# Interface Mutations in a Minibinder Against a TetR-Family Regulator

The target was a TetR-family transcriptional regulator from Gracilibacillus.

Target sequence: MPKSTFYNLPSEKKQILIEALQHEFSRMSLADASVASIIHYANIPRGSFYQYFKDKEDAFYYLFDQHIHMALDTFLWILKKHNGHLFDAMPDFFQVIISEKNNFRFFENALLNMNHRMENSFTNIFTDEMKSGHYKKITSIINFRELRLNENEEIIPLLKLLSIITVHAMIEKYSKDLPLNTAVNNYNKQLELVQNGVMRD

Starting binder sequence: MTLREKAAEMLREVEEREENGDDGDVDWDAEFPLSKFTSEDLAYLIRVVSPYRREDPDNDQLDDLLAALYDQYREALA

Predicted starting complex, target first:
Amino acid sequence: MPKSTFYNLPSEKKQILIEALQHEFSRMSLADASVASIIHYANIPRGSFYQYFKDKEDAFYYLFDQHIHMALDTFLWILKKHNGHLFDAMPDFFQVIISEKNNFRFFENALLNMNHRMENSFTNIFTDEMKSGHYKKITSIINFRELRLNENEEIIPLLKLLSIITVHAMIEKYSKDLPLNTAVNNYNKQLELVQNGVMRD
Amino acid sequence: MTLREKAAEMLREVEEREENGDDGDVDWDAEFPLSKFTSEDLAYLIRVVSPYRREDPDNDQLDDLLAALYDQYREALA
Repeated sequence: MPKSTFYNLPSEKKQILIEALQHEFSRMSLADASVASIIHYANIPRGSFYQYFKDKEDAFYYLFDQHIHMALDTFLWILKKHNGHLFDAMPDFFQVIISEKNNFRFFENALLNMNHRMENSFTNIFTDEMKSGHYKKITSIINFRELRLNENEEIIPLLKLLSIITVHAMIEKYSKDLPLNTAVNNYNKQLELVQNGVMRD
Repeated sequence: MTLREKAAEMLREVEEREENGDDGDVDWDAEFPLSKFTSEDLAYLIRVVSPYRREDPDNDQLDDLLAALYDQYREALA
């Protein structure tokens, strides 16, 4: 976790530092990223980085968690716009995430250099109430009337399955540099298979 | 004014209203013409503002600001 000195920074100085993190971690894997490059970009003194972060991993996972929360907030707003219709929301969410380079360029680099910790975060993105607090919000909005499932036993597996399909489709888009329409079409075919299994007639 | 400075101003407005006990609805588009921002600008503003909601989850003014930013962001994408 970042140190209290980071959280107490004035918002403009905090944003300069975050932008330096974003720049470095969007161009280099976590393993290859350089604290020297970060402090140079942020124009901060040599020792200042360690006043804010234990190490570069601490800084990376702060930024990673920020992007996870933003993706979840985006999903919540899309789900609300679709009046809780999950299978209308998921294609819209996917298209927003893969087409918005500035918000999710960090995710592109993270997904192409993913480790086990990141993979667990992606797989549990919708269901980890303790980490994000979004699970209760998501389930309160979903229109379960259109779904044929046991909410108590099947919603968590369904949400995990949807997150896995979404992450895999993103990795496929980025690793193969697929055209946007191809990536969306491939994703929608996978969603239709899941939808056919859980929608009421 | 830079996007960073605009974000700082938005956060200052949230703080001022919270300190004054002002719980009225804010027309954030009137205060900061959100409809004039590009989708890229709105994405930046959301990235800057959203962490403050996690630090202060009971701040209704912050929730209202984020709601306005997200609504405009999706309209800019349409």

All structures and changes in binding described here were computed predictions, not experimental observations.

## The binder's first two helices and nearby contacts

Trial 1 combined Y44->K and R54->K in the binder's second helix. Y44 had hydrogen-bonded to target E19, while R54 had hydrogen-bonded to target Q66 and touched H69. According to the model, the pair probably lowered affinity relative to the starting design, which remained the baseline. No reliable complex emerged, leaving the cause open, although a lysine offered to the acidic E19 evidently did not suffice.

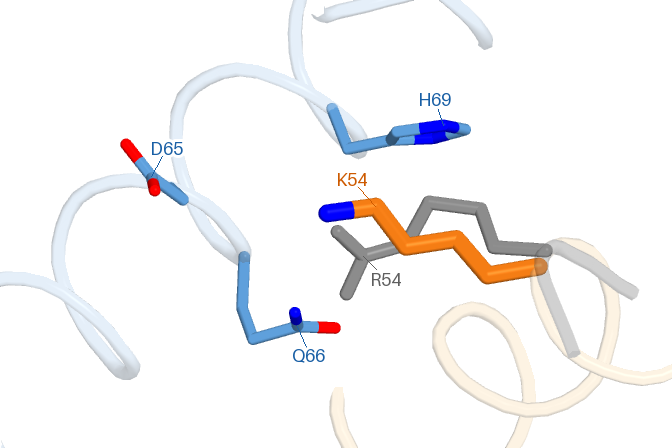
Binder mutation R54->K, with the old side chain in gray, the new one in orange and target D65, Q66 and H69 in blue. The close-ups each come from a single predicted structure, whose polar contacts are dashed; the text goes by what most predictions agree on, which may be fewer bonds.

Trial 2 made R12->D in the first helix, where the arginine had no lasting target contact. The predicted consequence for complex formation was negligible, and the baseline stood. This suited a position outside the interface, though the mutant's placement was uncertain.

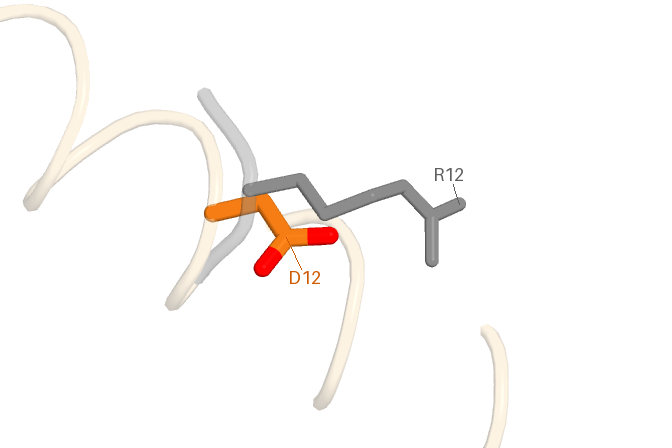
Binder mutation R12->D, with no target residue near enough to be drawn.

Trial 3 paired E5->K with Y44->R. Binder E5 had lain near the similarly charged target E12, and Y44 had bonded to target E19. The mutant was predicted to bind less well than the baseline and was discarded. It could not be placed reliably, but both replacements of Y44 had now accompanied losses, suggesting that the tyrosine mattered.

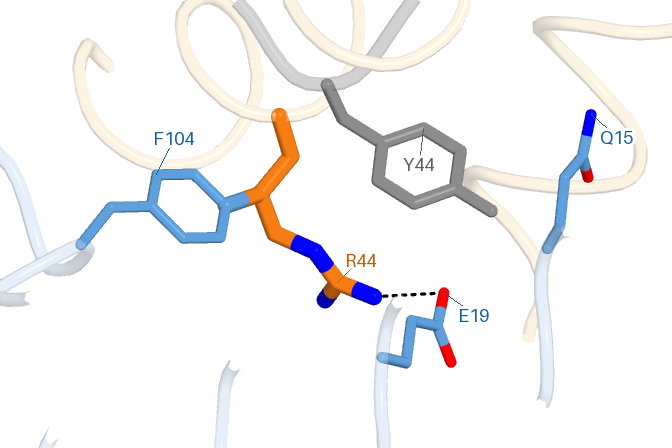
Binder mutation Y44->R beside target Q15, E19 and F104.

Trial 4 introduced A43->K and A67->P, replacing alanines that rested against target N103 and W77, respectively. Together they decreased computed affinity and were dropped. The complex was poorly defined; proline may have disrupted the third helix, or lysine may have crowded the target loop.

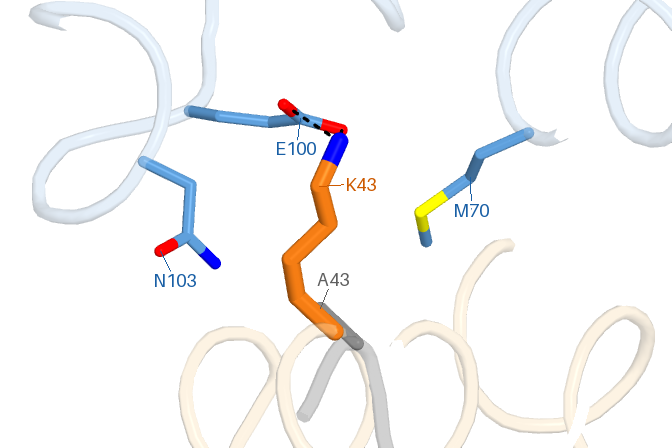
Binder mutation A43->K beside target M70, E100 and N103.

Trial 5 combined R4->Y and R54->Y. Binder R4 had formed a salt bridge with target E19 and touched E12, Q15 and I16, while R54 had met target Q66 and H69. The mutations made for a poorer predicted binder and were not retained. No dependable structure resulted, but tyrosine's inability to form that salt bridge offered one explanation.

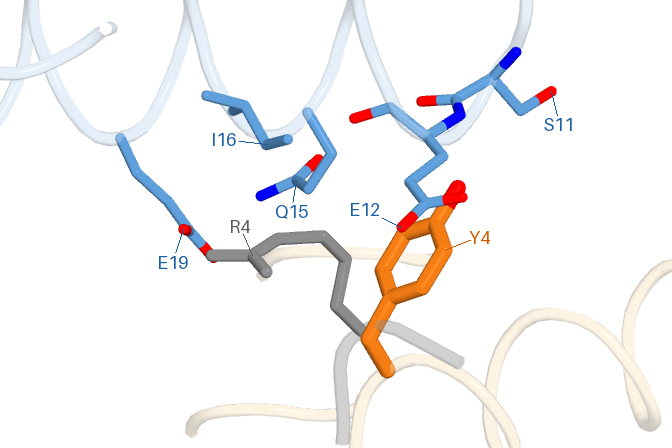
Binder mutation R4->Y beside target E12, Q15, I16 and E19.

Trial 6 made V48->A, shortening a second-helix side chain that touched target Q15. The model suggested that this rendered binding stronger, and the mutant became the baseline. Alanine still touched Q15, while binder S50 gained contact with target M70 and binder D71 with target W77. The smaller, helix-favoring residue may have let the binder settle more closely.

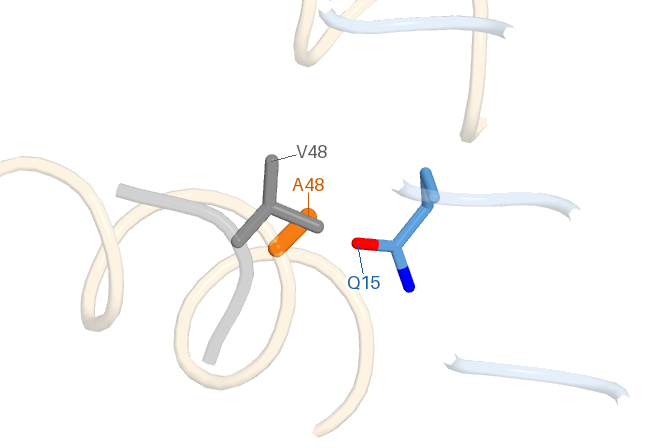
Binder mutation V48->A beside target Q15.

## The end of the second helix and the adjoining third helix

Trial 7 combined Y52->H and E55->I. Binder Y52 had touched target S11, and E55 had lain against target Y7 while forming a salt bridge with K14. In the model, affinity probably fell sharply, so the baseline was kept. No trustworthy arrangement was found; losing the salt bridge was a plausible cause, though Y52->H could have contributed.

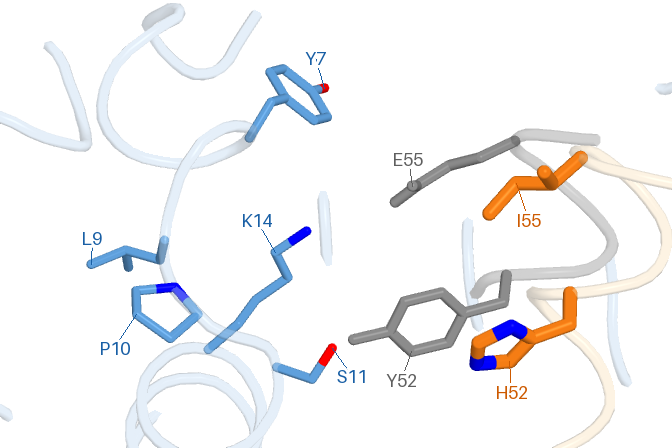
Binder mutations Y52->H and E55->I near target Y7, S11 and K14.

Trial 8 made E55->K alone, reversing the charge that had paired with target K14. The result was a large predicted loss in binding, and the mutation was rejected. Although the complex was again uncertain, both trials at this position pointed to a need for an acidic partner for K14.

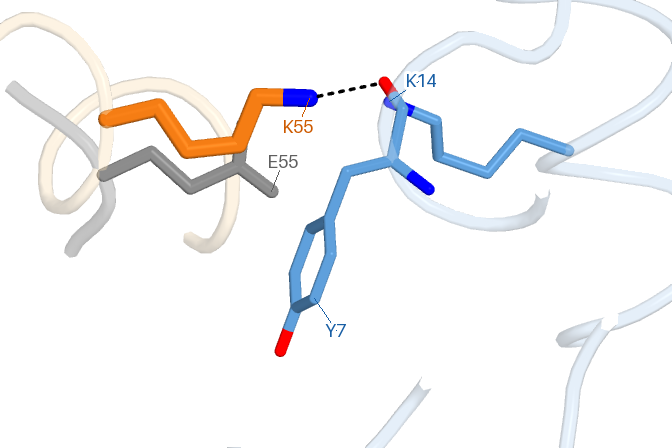
Binder mutation E55->K beside target Y7 and K14.

Trial 9 joined P51->N in the second helix with Y70->M in the third. Binder P51 had touched target Q66. Binder Y70 had contacted target D73, T74 and W77, hydrogen-bonding to T74 and the backbone of target M70. This variant was predicted to bind far better than the baseline and replaced it.

Binder N51 kept the Q66 contact and hydrogen-bonded to target Y62, while the new methionine preserved the tyrosine's packing without its hydrogen bonds. Binder S50 and the A43 backbone gained hydrogen bonds to target D73 and N103, respectively, and binder R54 traded a salt bridge with target D65 for contact with Q66. Binder A48 and D71 lost their packing against target Q15 and W77. Removing a helical proline may have improved the fit, but neither mutation was tested alone.

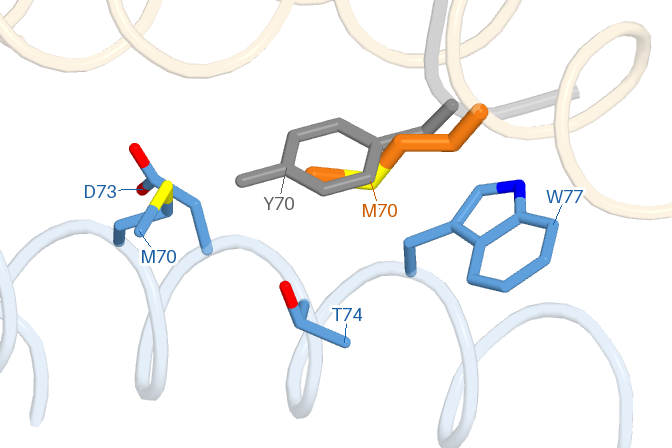
Binder mutation Y70->M beside target M70, D73, T74 and W77.

Trial 10 made R54->A, truncating a side chain that lay along target D65, Q66 and H69. This left predicted affinity about unchanged, and arginine was retained. Alanine touched only H69, binder N51 shifted its hydrogen bond from target Y62 to Q15, and binder E55 gained contact with target Y7. The arginine's contacts thus appeared dispensable or readily compensated.

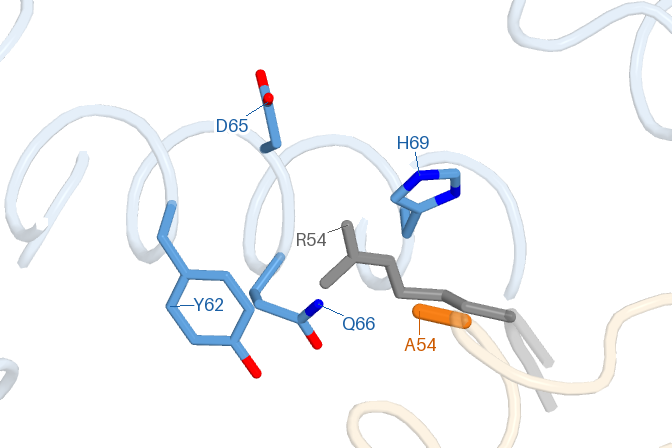
Binder mutation R54->A near target Y62, D65, Q66 and H69.

## The surface around target W77 and its flanks

Trial 11 made D71->Y in the third helix, where aspartate had hydrogen-bonded to target W77 and formed a salt bridge with K81. The mutation weakened modelled binding and was set aside. Tyrosine only grazed W77, and binder R74 now lay near the similarly charged target K81. The ring apparently could not replace the lost polar interactions.

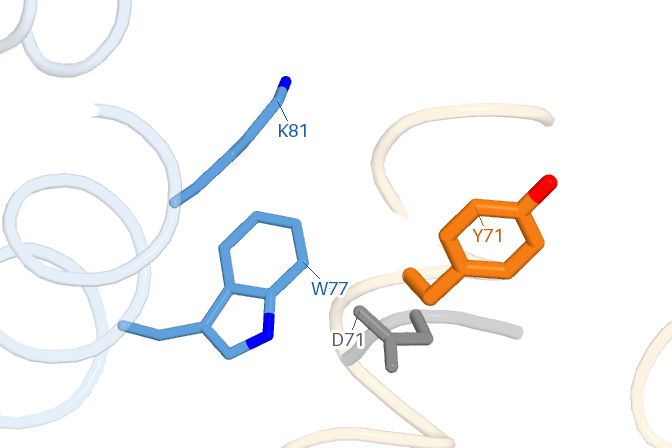
Binder mutation D71->Y beside target W77 and K81.

Trial 12 made A67->M, lengthening a residue that scarcely reached target W77. The binder was expected to be about as potent as the baseline, which stayed in place. Methionine did rest against W77, but that contact alone seemed to add little.

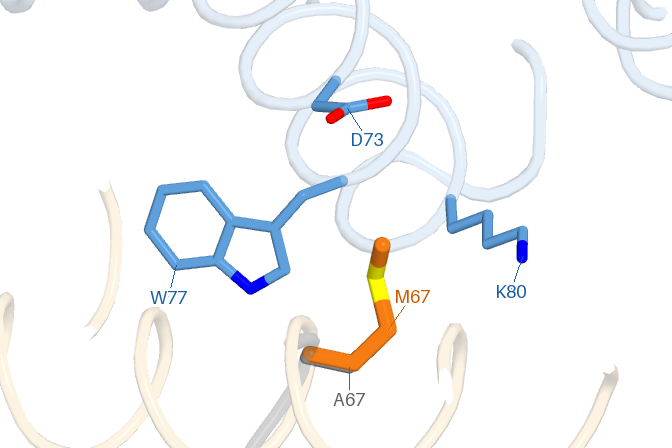
Binder mutation A67->M beside target D73, W77 and K80.

Trial 13 combined A43->K and N51->K. Binder A43 had touched target N102 and bonded through its backbone to N103, while N51 had engaged target Y62 and Q66. By the model's account, the pair probably reduced affinity greatly, and it was rejected. No credible complex was obtained. Long, charged side chains may have fitted poorly at either site; A43->K had now appeared in two losses, but never alone.

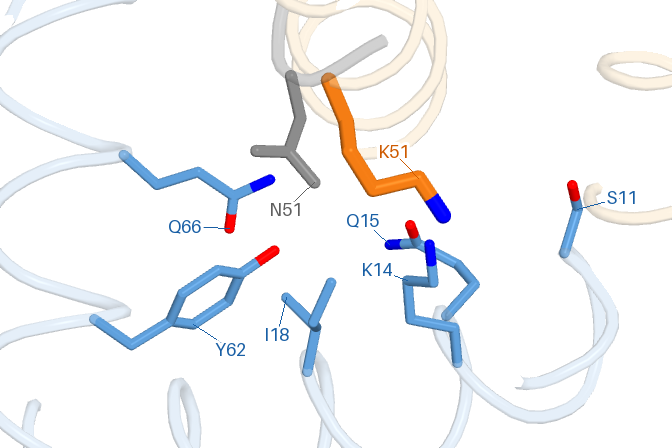
Binder mutation N51->K near target K14, Q15, I18, Y62 and Q66.

Trial 14 paired R53->K with A67->F. Binder R53 had formed a salt bridge with target D73 near the similarly charged K137, and A67 had only brushed target W77. The computed effect on complex formation was a gain, and both mutations entered the baseline. Lysine kept the arginine's contacts, whereas phenylalanine lay against target L76, W77 and K80. Binder R47 lost a hydrogen bond to the target N102 backbone. Broader packing than methionine had achieved was a plausible explanation, though the lysine's contribution could not be separated.

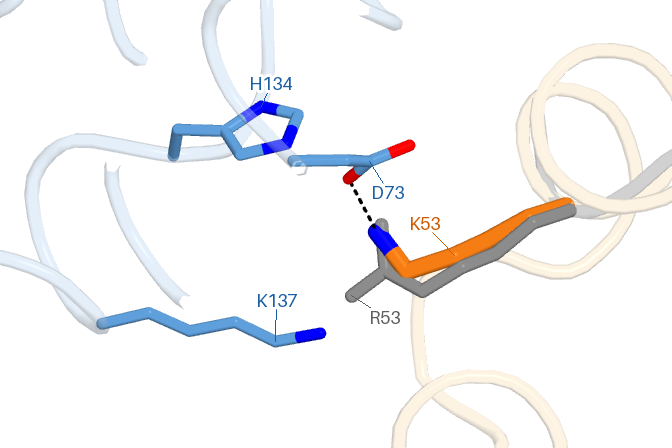
Binder mutation R53->K beside target D73, H134 and K137.

Trial 15 combined E15->R and R74->Y. Binder E15 had no persistent partner, while R74 had touched target W77 and formed a salt bridge with D92. The variant was predicted to hold the target less well than the baseline and was dropped. Binder R15 remained unengaged, and Y74 touched target W77 and V96 and hydrogen-bonded to E100. The salt bridge disappeared, as did the hydrogen bonds from binder A43 and R47 to target N103, and these losses probably outweighed the gains.

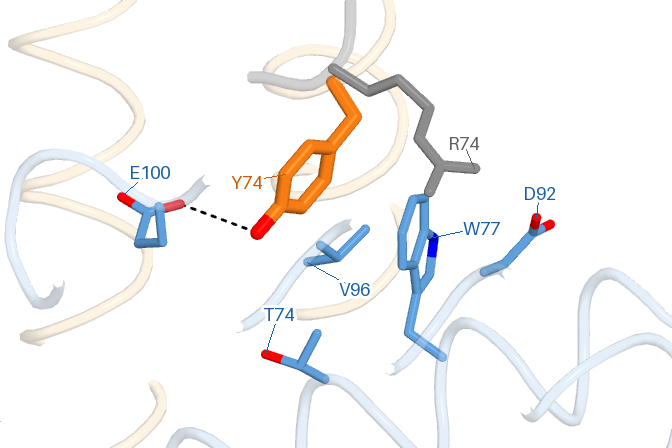
Binder mutation R74->Y beside target W77, D92, V96 and E100.

Trial 16 introduced S39->A and D63->E. Binder S39 had made glancing contact with target N102, and D63 had paired with target K137 close to the acidic D73. The mutations left computed affinity essentially unchanged and were not adopted. Binder A39 had no stable contact, E63 bridged to both target K80 and K137, and binder R4 gained a salt bridge with target E12. These added pairings did not explain the flat result.

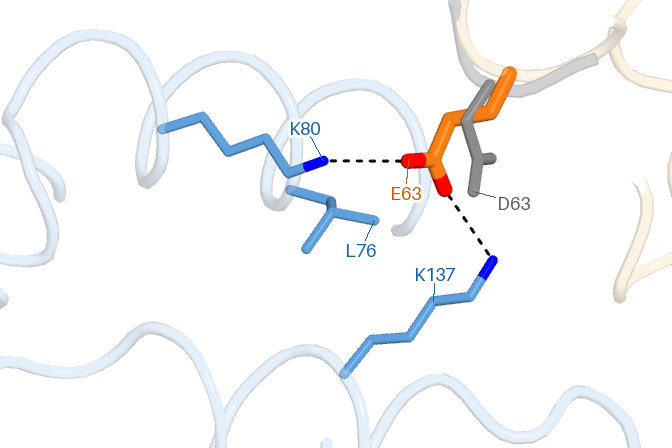
Binder mutation D63->E beside target L76, K80 and K137.

Trial 17 combined R54->E and D71->E. Binder R54 had lain along target D65, Q66 and H69, while D71 had engaged target W77 and K81. The pair made predicted binding far worse, and the baseline was retained. Binder E54 hydrogen-bonded to H69, and E71 kept the K81 salt bridge but touched W77 without a hydrogen bond. Binder N51 also lost its bond to target Y62. Since alanine had been tolerated at position 54, an acid near target D65 or the longer side chain at 71 seemed likelier causes than the missing arginine.

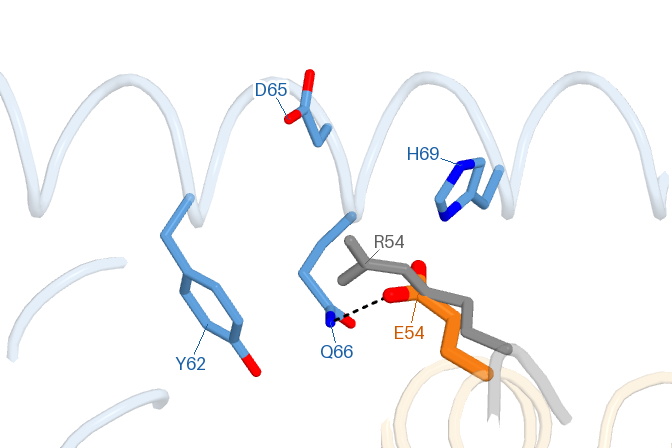
Binder mutation R54->E near target Y62, D65, Q66 and H69.

## The interface as a whole

The best design came from trial 14, carried V48->A, P51->N, R53->K, A67->F and Y70->M, and was predicted to bind far better than the starting binder.

Final sequence: MTLREKAAEMLREVEEREENGDDGDVDWDAEFPLSKFTSEDLAYLIRAVSNYKREDPDNDQLDDLLFALMDQYREALA

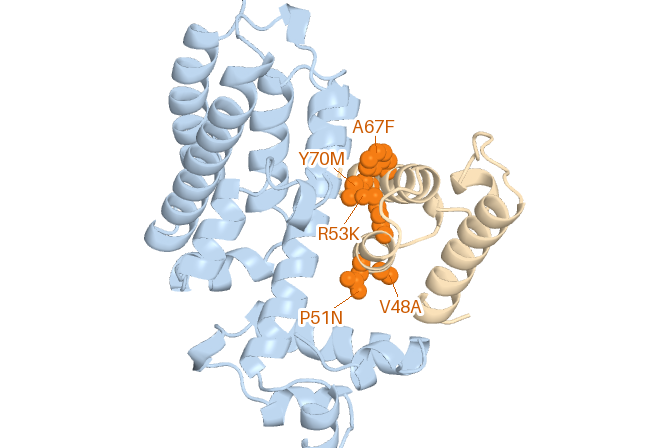
The final complex, with the target in pale blue, the binder in pale orange and the mutated side chains as orange spheres.

The predictions favored an interface carried by the binder's second and third helices. Along the second, they favored small residues at 43 and 48, tyrosine at 44 facing target E19, asparagine at 51 for target Y62, a positive charge at 53 for target D73, and an acid at 55 near target K14. Along the third, they favored surrounding target W77 with phenylalanine at 67, methionine at 70, aspartate at 71 and arginine at 74, the latter two pairing with target K81 and D92. Binder R4 added a salt bridge to target E19 from the first helix.

Single mutations most directly supported alanine at binder position 48 and argued against lysine at 55 or tyrosine at 71; the other preferences rested on paired mutations. With that caveat, the predictions also disfavored lysine at 43 or 51, a positive charge at 44, glutamate at 54 and proline at 67. Extra contacts alone did not ensure better predicted binding, particularly when they displaced an existing salt bridge.